User: An exposed isoleucine sits on a helix beside an open strand edge in my target, the biotin synthesis protein BioG from Rhodobacterales. How does this 83-residue minibinder meet it?

Target: MRAEWLRREGAPELIVVLTGWAVGAGPFRHLAGPADVLVLSDYRDLSAPDWPQGYAATDLVAWSFGVAAACRLPALDGFRRKVAVCGSWAPCDDELGIPCETVRATAANLSELSLRQFARRAECPTEPGADPAALGEELRAVMGWGGVQAPDFDRIVLGASDRIFPLKNLIRAWQAWPVETRVLDCGHNPFALWRDWDEVLA

Starting binder: MFRITVEFGGRSSRSSQLAMLLQALLEVVDLLRDIGLRKAEITIQPPDDEPDFEPISATFDAENIDRDVEKLVERARLRLGRR

Advisor: That is target I171, which binder F2, I4 and I35 cover. The binder's first strand pairs with the target backbone at T181 and V183, while its first helix rests against target L167, K168 and R172. Throughout, residues numbered above 83 belong to the target, and the rest to the binder. All structures and binding effects here, however believable, are computed rather than measured.

User: What does the swap L31V do?

Advisor: L31, on the binder helix, touches L167 and K168. The swap is predicted to strengthen binding. Valine keeps both contacts and adds I171, while I4, M20 and V28 gain contacts too, so the shorter side chain may let the binder settle closer. This candidate becomes the parent sequence, the basis for further swaps and comparisons.

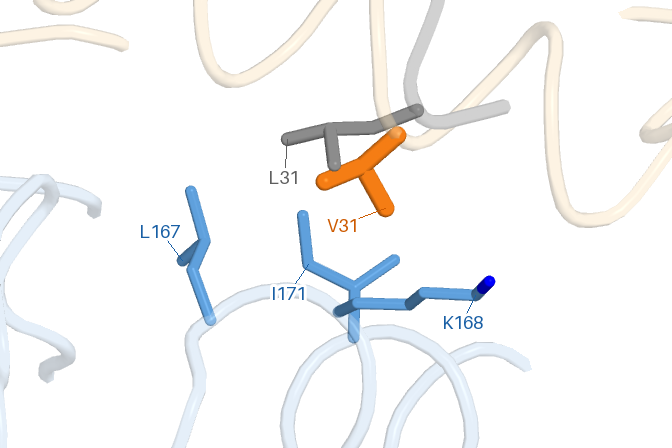
L31V beside target L167, K168 and I171, with the old side chain gray, the new one orange and target residues blue. Here and below, any dashes link polar atoms that lie close in one sampled model; a bond that most other predictions lack is treated as absent in the text.

User: And G9N/R11P?

Advisor: In this loop, the backbone of G9 hydrogen-bonds to D185, and R11 lies against L193. The pair is computed to be unfavorable. Asparagine only grazes D185 and L193, proline makes no lasting contact, and V31 loses L167. Both swaps restrict the backbone, which may distort the loop.

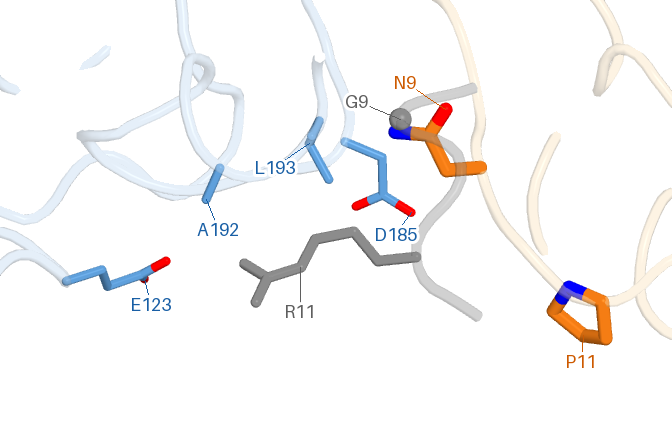
G9N/R11P near target D185 and L193.

User: What about R11E/L37V?

Advisor: R11 rests on L193, and L37, in another loop, brushes Q175. This candidate is predicted to bind far worse. No reliable bound arrangement emerges, so contacts cannot explain the loss or assign it to either swap.

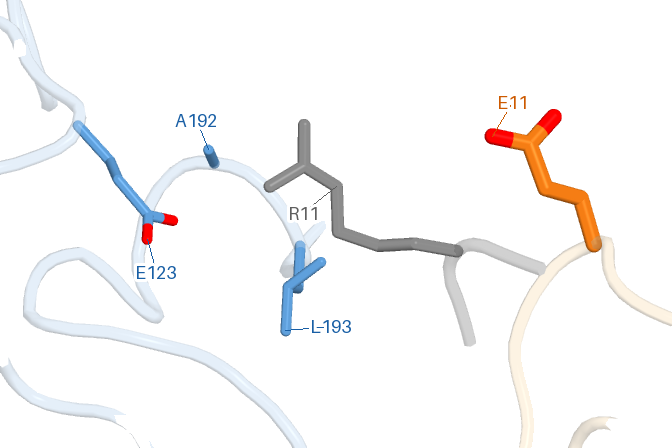
R11E laid onto the parent sequence's pose, near target E123, A192 and L193.

User: How does V31A/L37Y fare?

Advisor: V31 touches L167, K168 and I171, while L37 just reaches Q175. The swaps are predicted to weaken binding. Tyrosine leans on Q175 and hydrogen-bonds to it, but alanine loses I171, and R3 slips off E180. Alanine may be too small here, though its effect is not isolated.

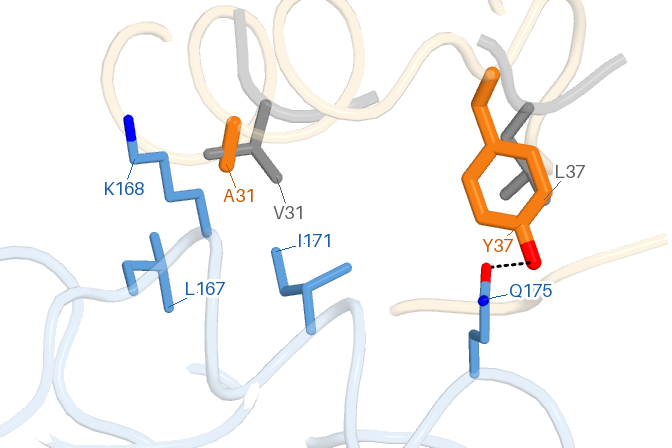
V31A/L37Y with target L167, K168, I171 and Q175.

User: What happens with S12K/A24V?

Advisor: Loop residue S12 has no steady partner, and A24 on the helix touches D185. This candidate is predicted to bind better and becomes the parent sequence. K12 also lacks a partner, but V24 meets A160, L167 and V183. Filling that nonpolar patch is a plausible cause, although other contacts shift: R11 gains a salt bridge to D185, D34 trades K168 for R172, and L167 exchanges V31 for E27.

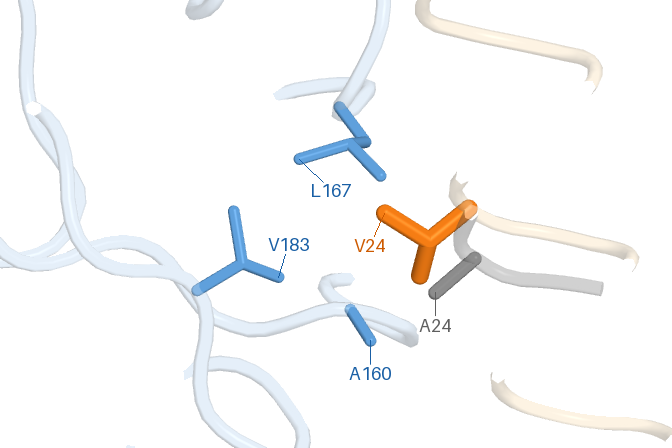
A24V among target A160, L167 and V183, with the old binder laid onto the new pose.

User: And G9A?

Advisor: G9 now only skims D185. The swap is computed to be unfavorable. Alanine's backbone hydrogen-bonds to D185, whose salt bridge passes from R11 to K12, and I35 loses Q175. Together with the asparagine candidate, this suggests that the loop benefits from glycine's flexibility.

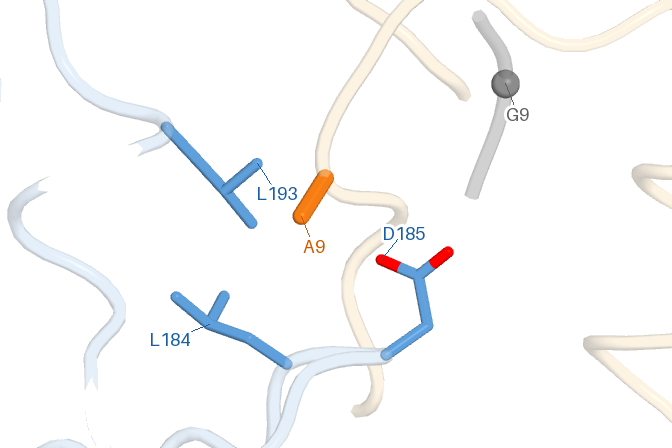
G9A near target L184, D185 and L193, with the old binder laid onto the new pose.

User: What does V24F/E27T do?

Advisor: V24 sits against A160, L167 and V183, and its helix neighbor E27 against L167 and K168. The pair is predicted to weaken binding. Threonine keeps both partners, whereas phenylalanine loses A160. The ring may fit this patch less well than compact valine, though threonine, a poorer helix former than glutamate, could contribute.

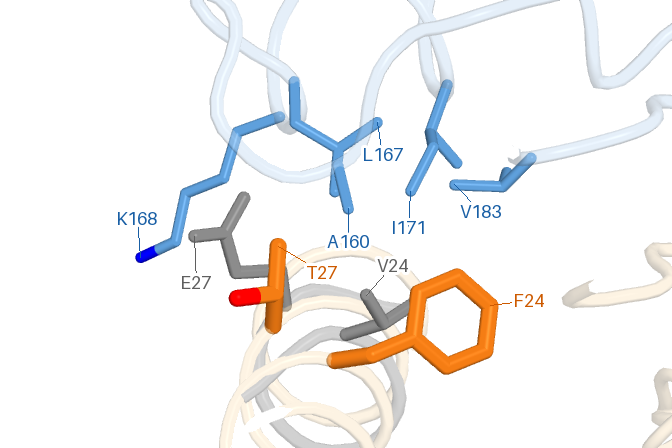
V24F/E27T with target A160, L167, K168 and V183.

User: How about D34T/L37V?

Advisor: D34, on the helix, forms a salt bridge with R172, and L37 grazes Q175. The candidate is predicted to bind worse. Threonine touches K168 but makes no salt bridge, while valine remains as marginal as leucine. Removing a negative charge beside two basic target residues is the likely cost.

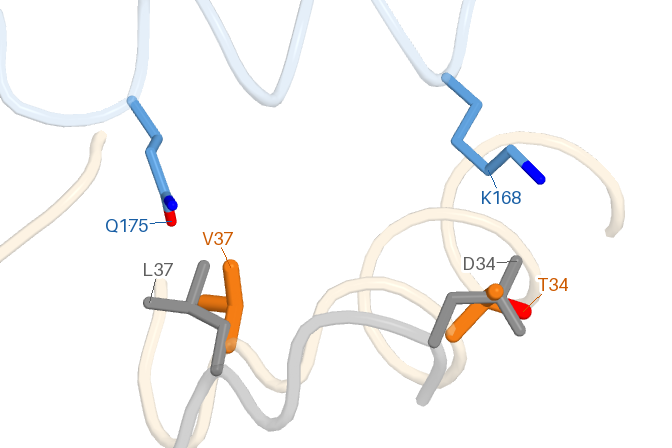
D34T/L37V near target K168 and Q175, with the old binder laid onto the new pose.

User: What comes of I4S?

Advisor: I4 projects from the paired strand onto I171, T181 and V183. The swap is computed to be unfavorable. Serine hydrogen-bonds to T181, including its backbone, but gives up the packing. Those polar bonds apparently cannot replace buried hydrocarbon.

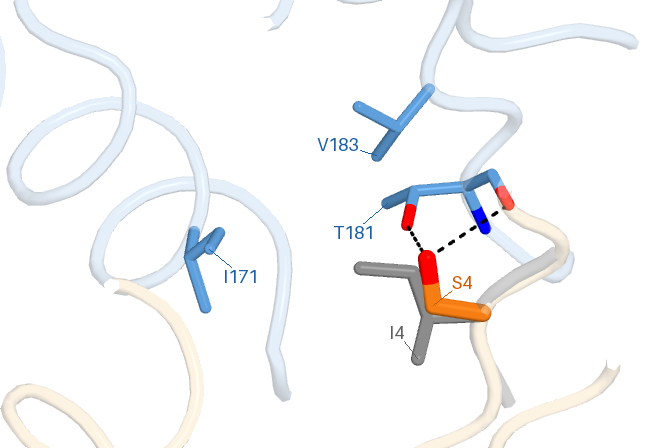
I4S beside target I171, T181 and V183.

User: And T5V/L32M?

Advisor: T5 pairs with the backbone of T181 and V183, lies against E180 and R182, and hydrogen-bonds to E180. L32, on the helix, has no stable target contact. This candidate is predicted to bind far better and becomes the parent sequence.

Valine keeps the pairing and packing without the E180 hydrogen bond, and methionine stays off the target. R3 gains a bond to the P178 backbone and D34 regains K168, while R11 loses D185. Valine may suit the hydrocarbon stems of E180 and R182, or methionine may adjust the binder's own packing; their shares cannot be separated.

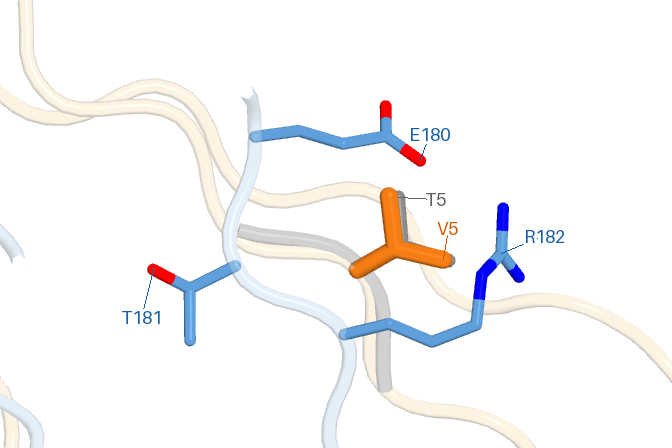
T5V against target E180, T181 and R182.

User: What about E27N/D34E?

Advisor: E27 touches L167, and D34 bridges to K168 and R172. Predicted binding is about the same, so the parent sequence stays. Asparagine touches L167 and K168, and glutamate keeps both salt bridges, suggesting that charge matters more than length at 34.

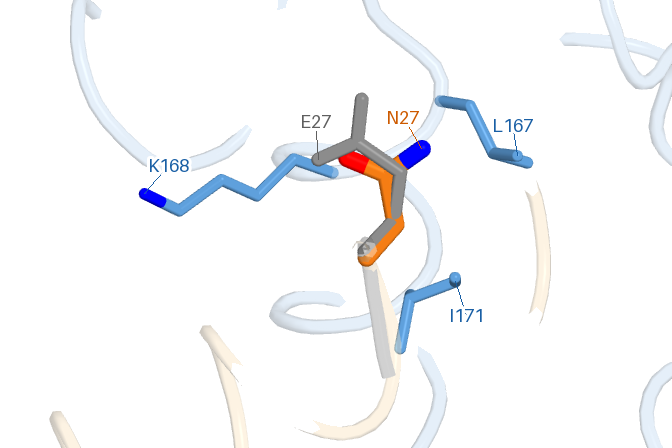
E27N near target L167, K168 and I171.

User: What does D49K do?

Advisor: D49 lies in a loop with no regular target partner. The swap is computed to be roughly neutral and is not kept. Lysine approaches the likewise positive R195, Q45 loses its hydrogen bond to R182, and E7 gains a backbone bond with D185. These changes may offset one another.

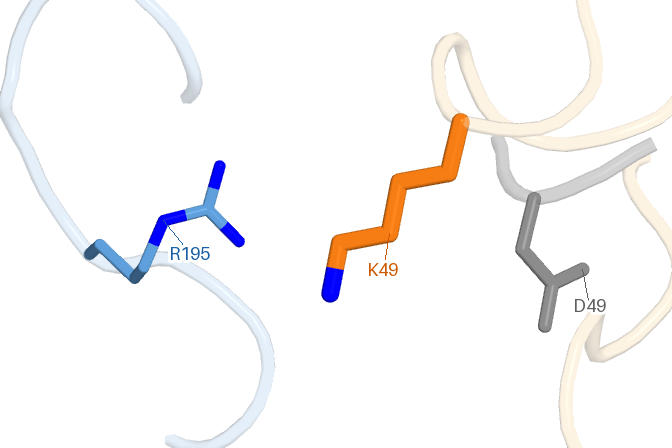
D49K near target R195.

User: How does F2K/D34E fare?

Advisor: F2, just ahead of the strand, covers I171 and Q175, while D34 pairs with K168 and R172. The swaps are predicted to weaken binding. Glutamate retains both bridges. Lysine hydrogen-bonds to T181 and the backbones of W174, W177 and V179, but leaves I171. I4 also loses T181 and V183, and R3 loses P178, so disturbance around position 2 seems the likelier cause.

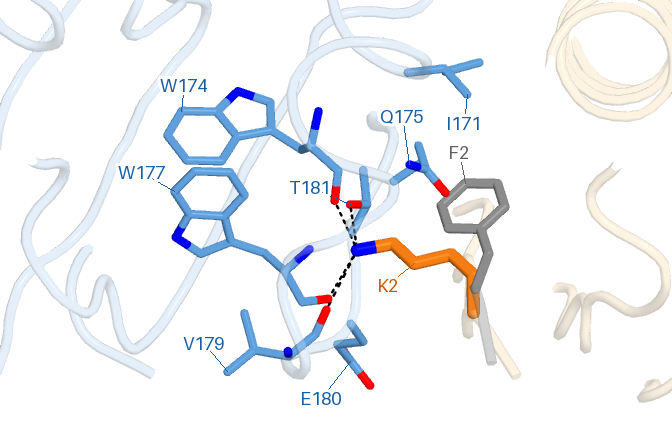
F2K among target I171, W174, Q175, W177, V179 and T181.

User: And R3L/I4Y?

Advisor: R3 bonds to the P178 backbone, rests on E180 and pairs with T181; I4 contacts I171, T181 and V183. The pair is computed to be strongly unfavorable. Leucine loses P178 and tyrosine loses V183, while F2 comes off I171 and V24 off A160 and L167. The bulky tyrosine may wedge the surfaces apart, though leucine could share the blame.

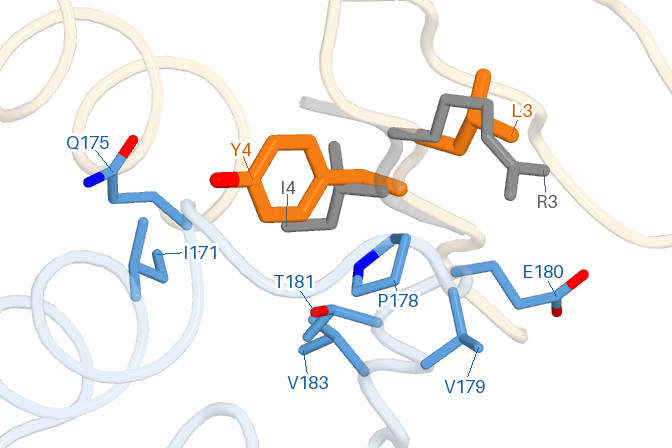
R3L/I4Y with target I171, P178, E180, T181 and V183.

User: What happens with R3K/I35Q?

Advisor: R3 has those same partners, and I35 on the helix touches R172 and Q175. Binding is predicted to change little, and neither swap is kept. Lysine loses P178 and glutamine keeps only R172, but L37 settles against Q175, perhaps compensating.

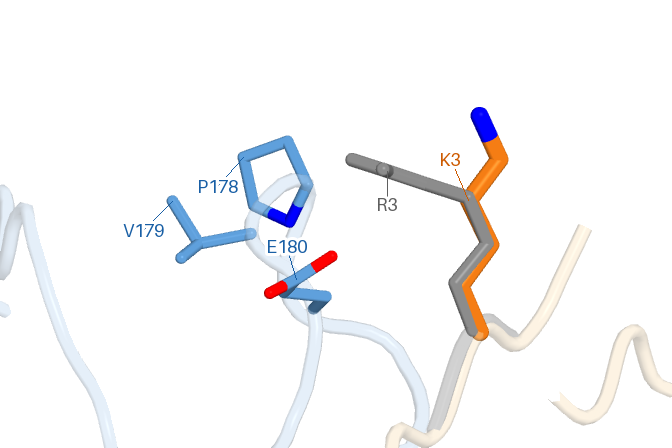
R3K near target P178, V179 and E180.

User: What about F2K alone?

Advisor: F2 again starts against I171 and Q175. The swap is predicted to weaken binding greatly. Lysine makes the same hydrogen bonds as before and again abandons I171, with the same losses at R3 and I4. This isolates the harm to position 2, where the ring probably helps seat the strand. The contacts do not explain why the penalty is smaller alongside D34E.

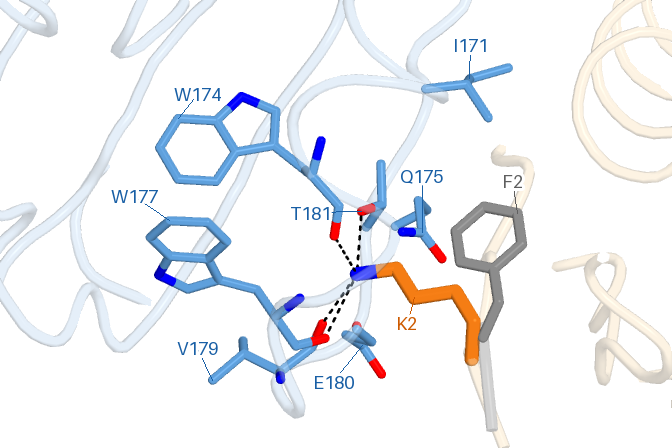
F2K beside target I171, W174, Q175, W177, V179 and T181.

User: And R3K alone?

Advisor: R3 contacts P178, E180 and T181. The swap is computed to be about neutral, leaving the parent sequence in place. Lysine keeps the E180 packing and T181 backbone pairing, so the lost P178 bond appears dispensable.

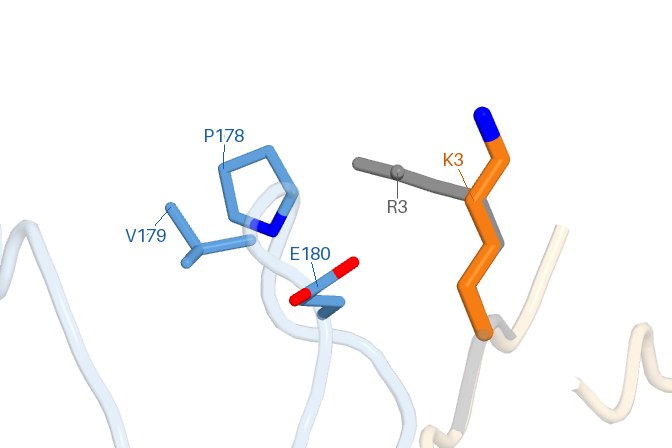
R3K beside target P178, V179 and E180.

User: What does Q23R/D49K do?

Advisor: Q23 on the helix brushes A160, and D49 has no steady contact. This candidate is predicted to bind about as well and is not kept. Arginine only skims A160 and S161, and lysine finds no lasting partner. Both positions seem peripheral.

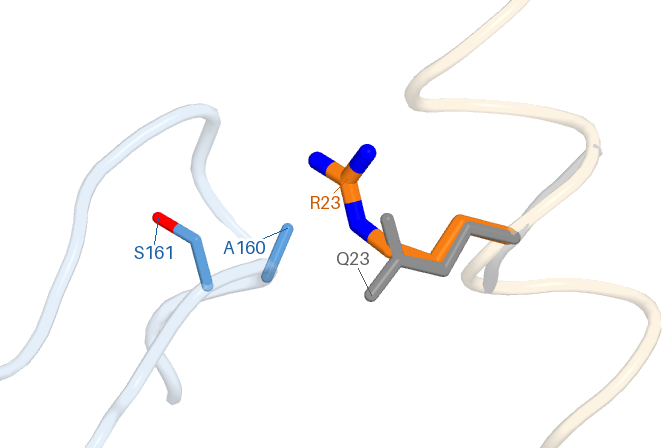
Q23R near target A160 and S161.

User: Which design comes out best, and what does this target want?

Advisor: The best carries T5V/S12K/A24V/L31V/L32M. It is predicted to bind far better than the start, with a confidently modelled interface.

Final binder: MFRIVVEFGGRKSRSSQLAMLLQVLLEVVDVMRDIGLRKAEITIQPPDDEPDFEPISATFDAENIDRDVEKLVERARLRLGRR

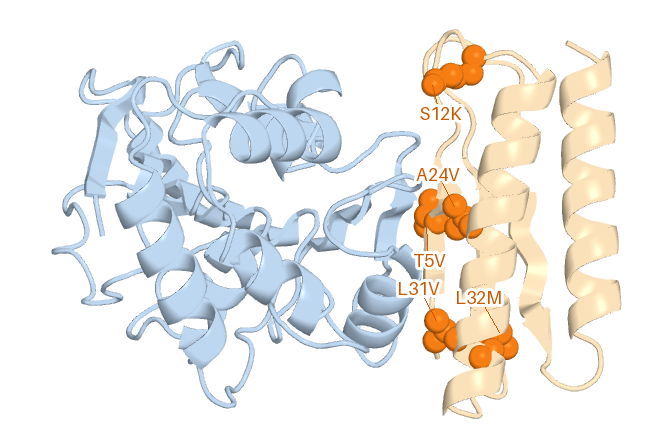
The final complex, with the target pale blue, the binder pale orange and side chains that differ from the start as orange spheres.

The predictions favor a binder strand whose positions 3, 5 and 7 pair with target T181 and V183, with E7 forming a salt bridge to R182. Beside it, they favor well-fitted nonpolar side chains: phenylalanine at 2, isoleucine at 4 and valine at 31 around target I171. Valine at 24, facing A160, L167 and V183, and valine at 5 also belong to favorable candidates, though each arrives with a second swap. An acidic residue at 34 suits target K168 and R172, and glycine suits the loop at 9. Positions 23, 27, 35 and 49 appear to tolerate some change, and 3 accepts lysine.

The predictions argue against trading nonpolar packing at 2 or 4 for polar side chains, even ones that add hydrogen bonds. Less certainly, because the swaps come in pairs, they also argue against large rings at 4 or 24, shrinking 31 to alanine, and removing the charge at 34.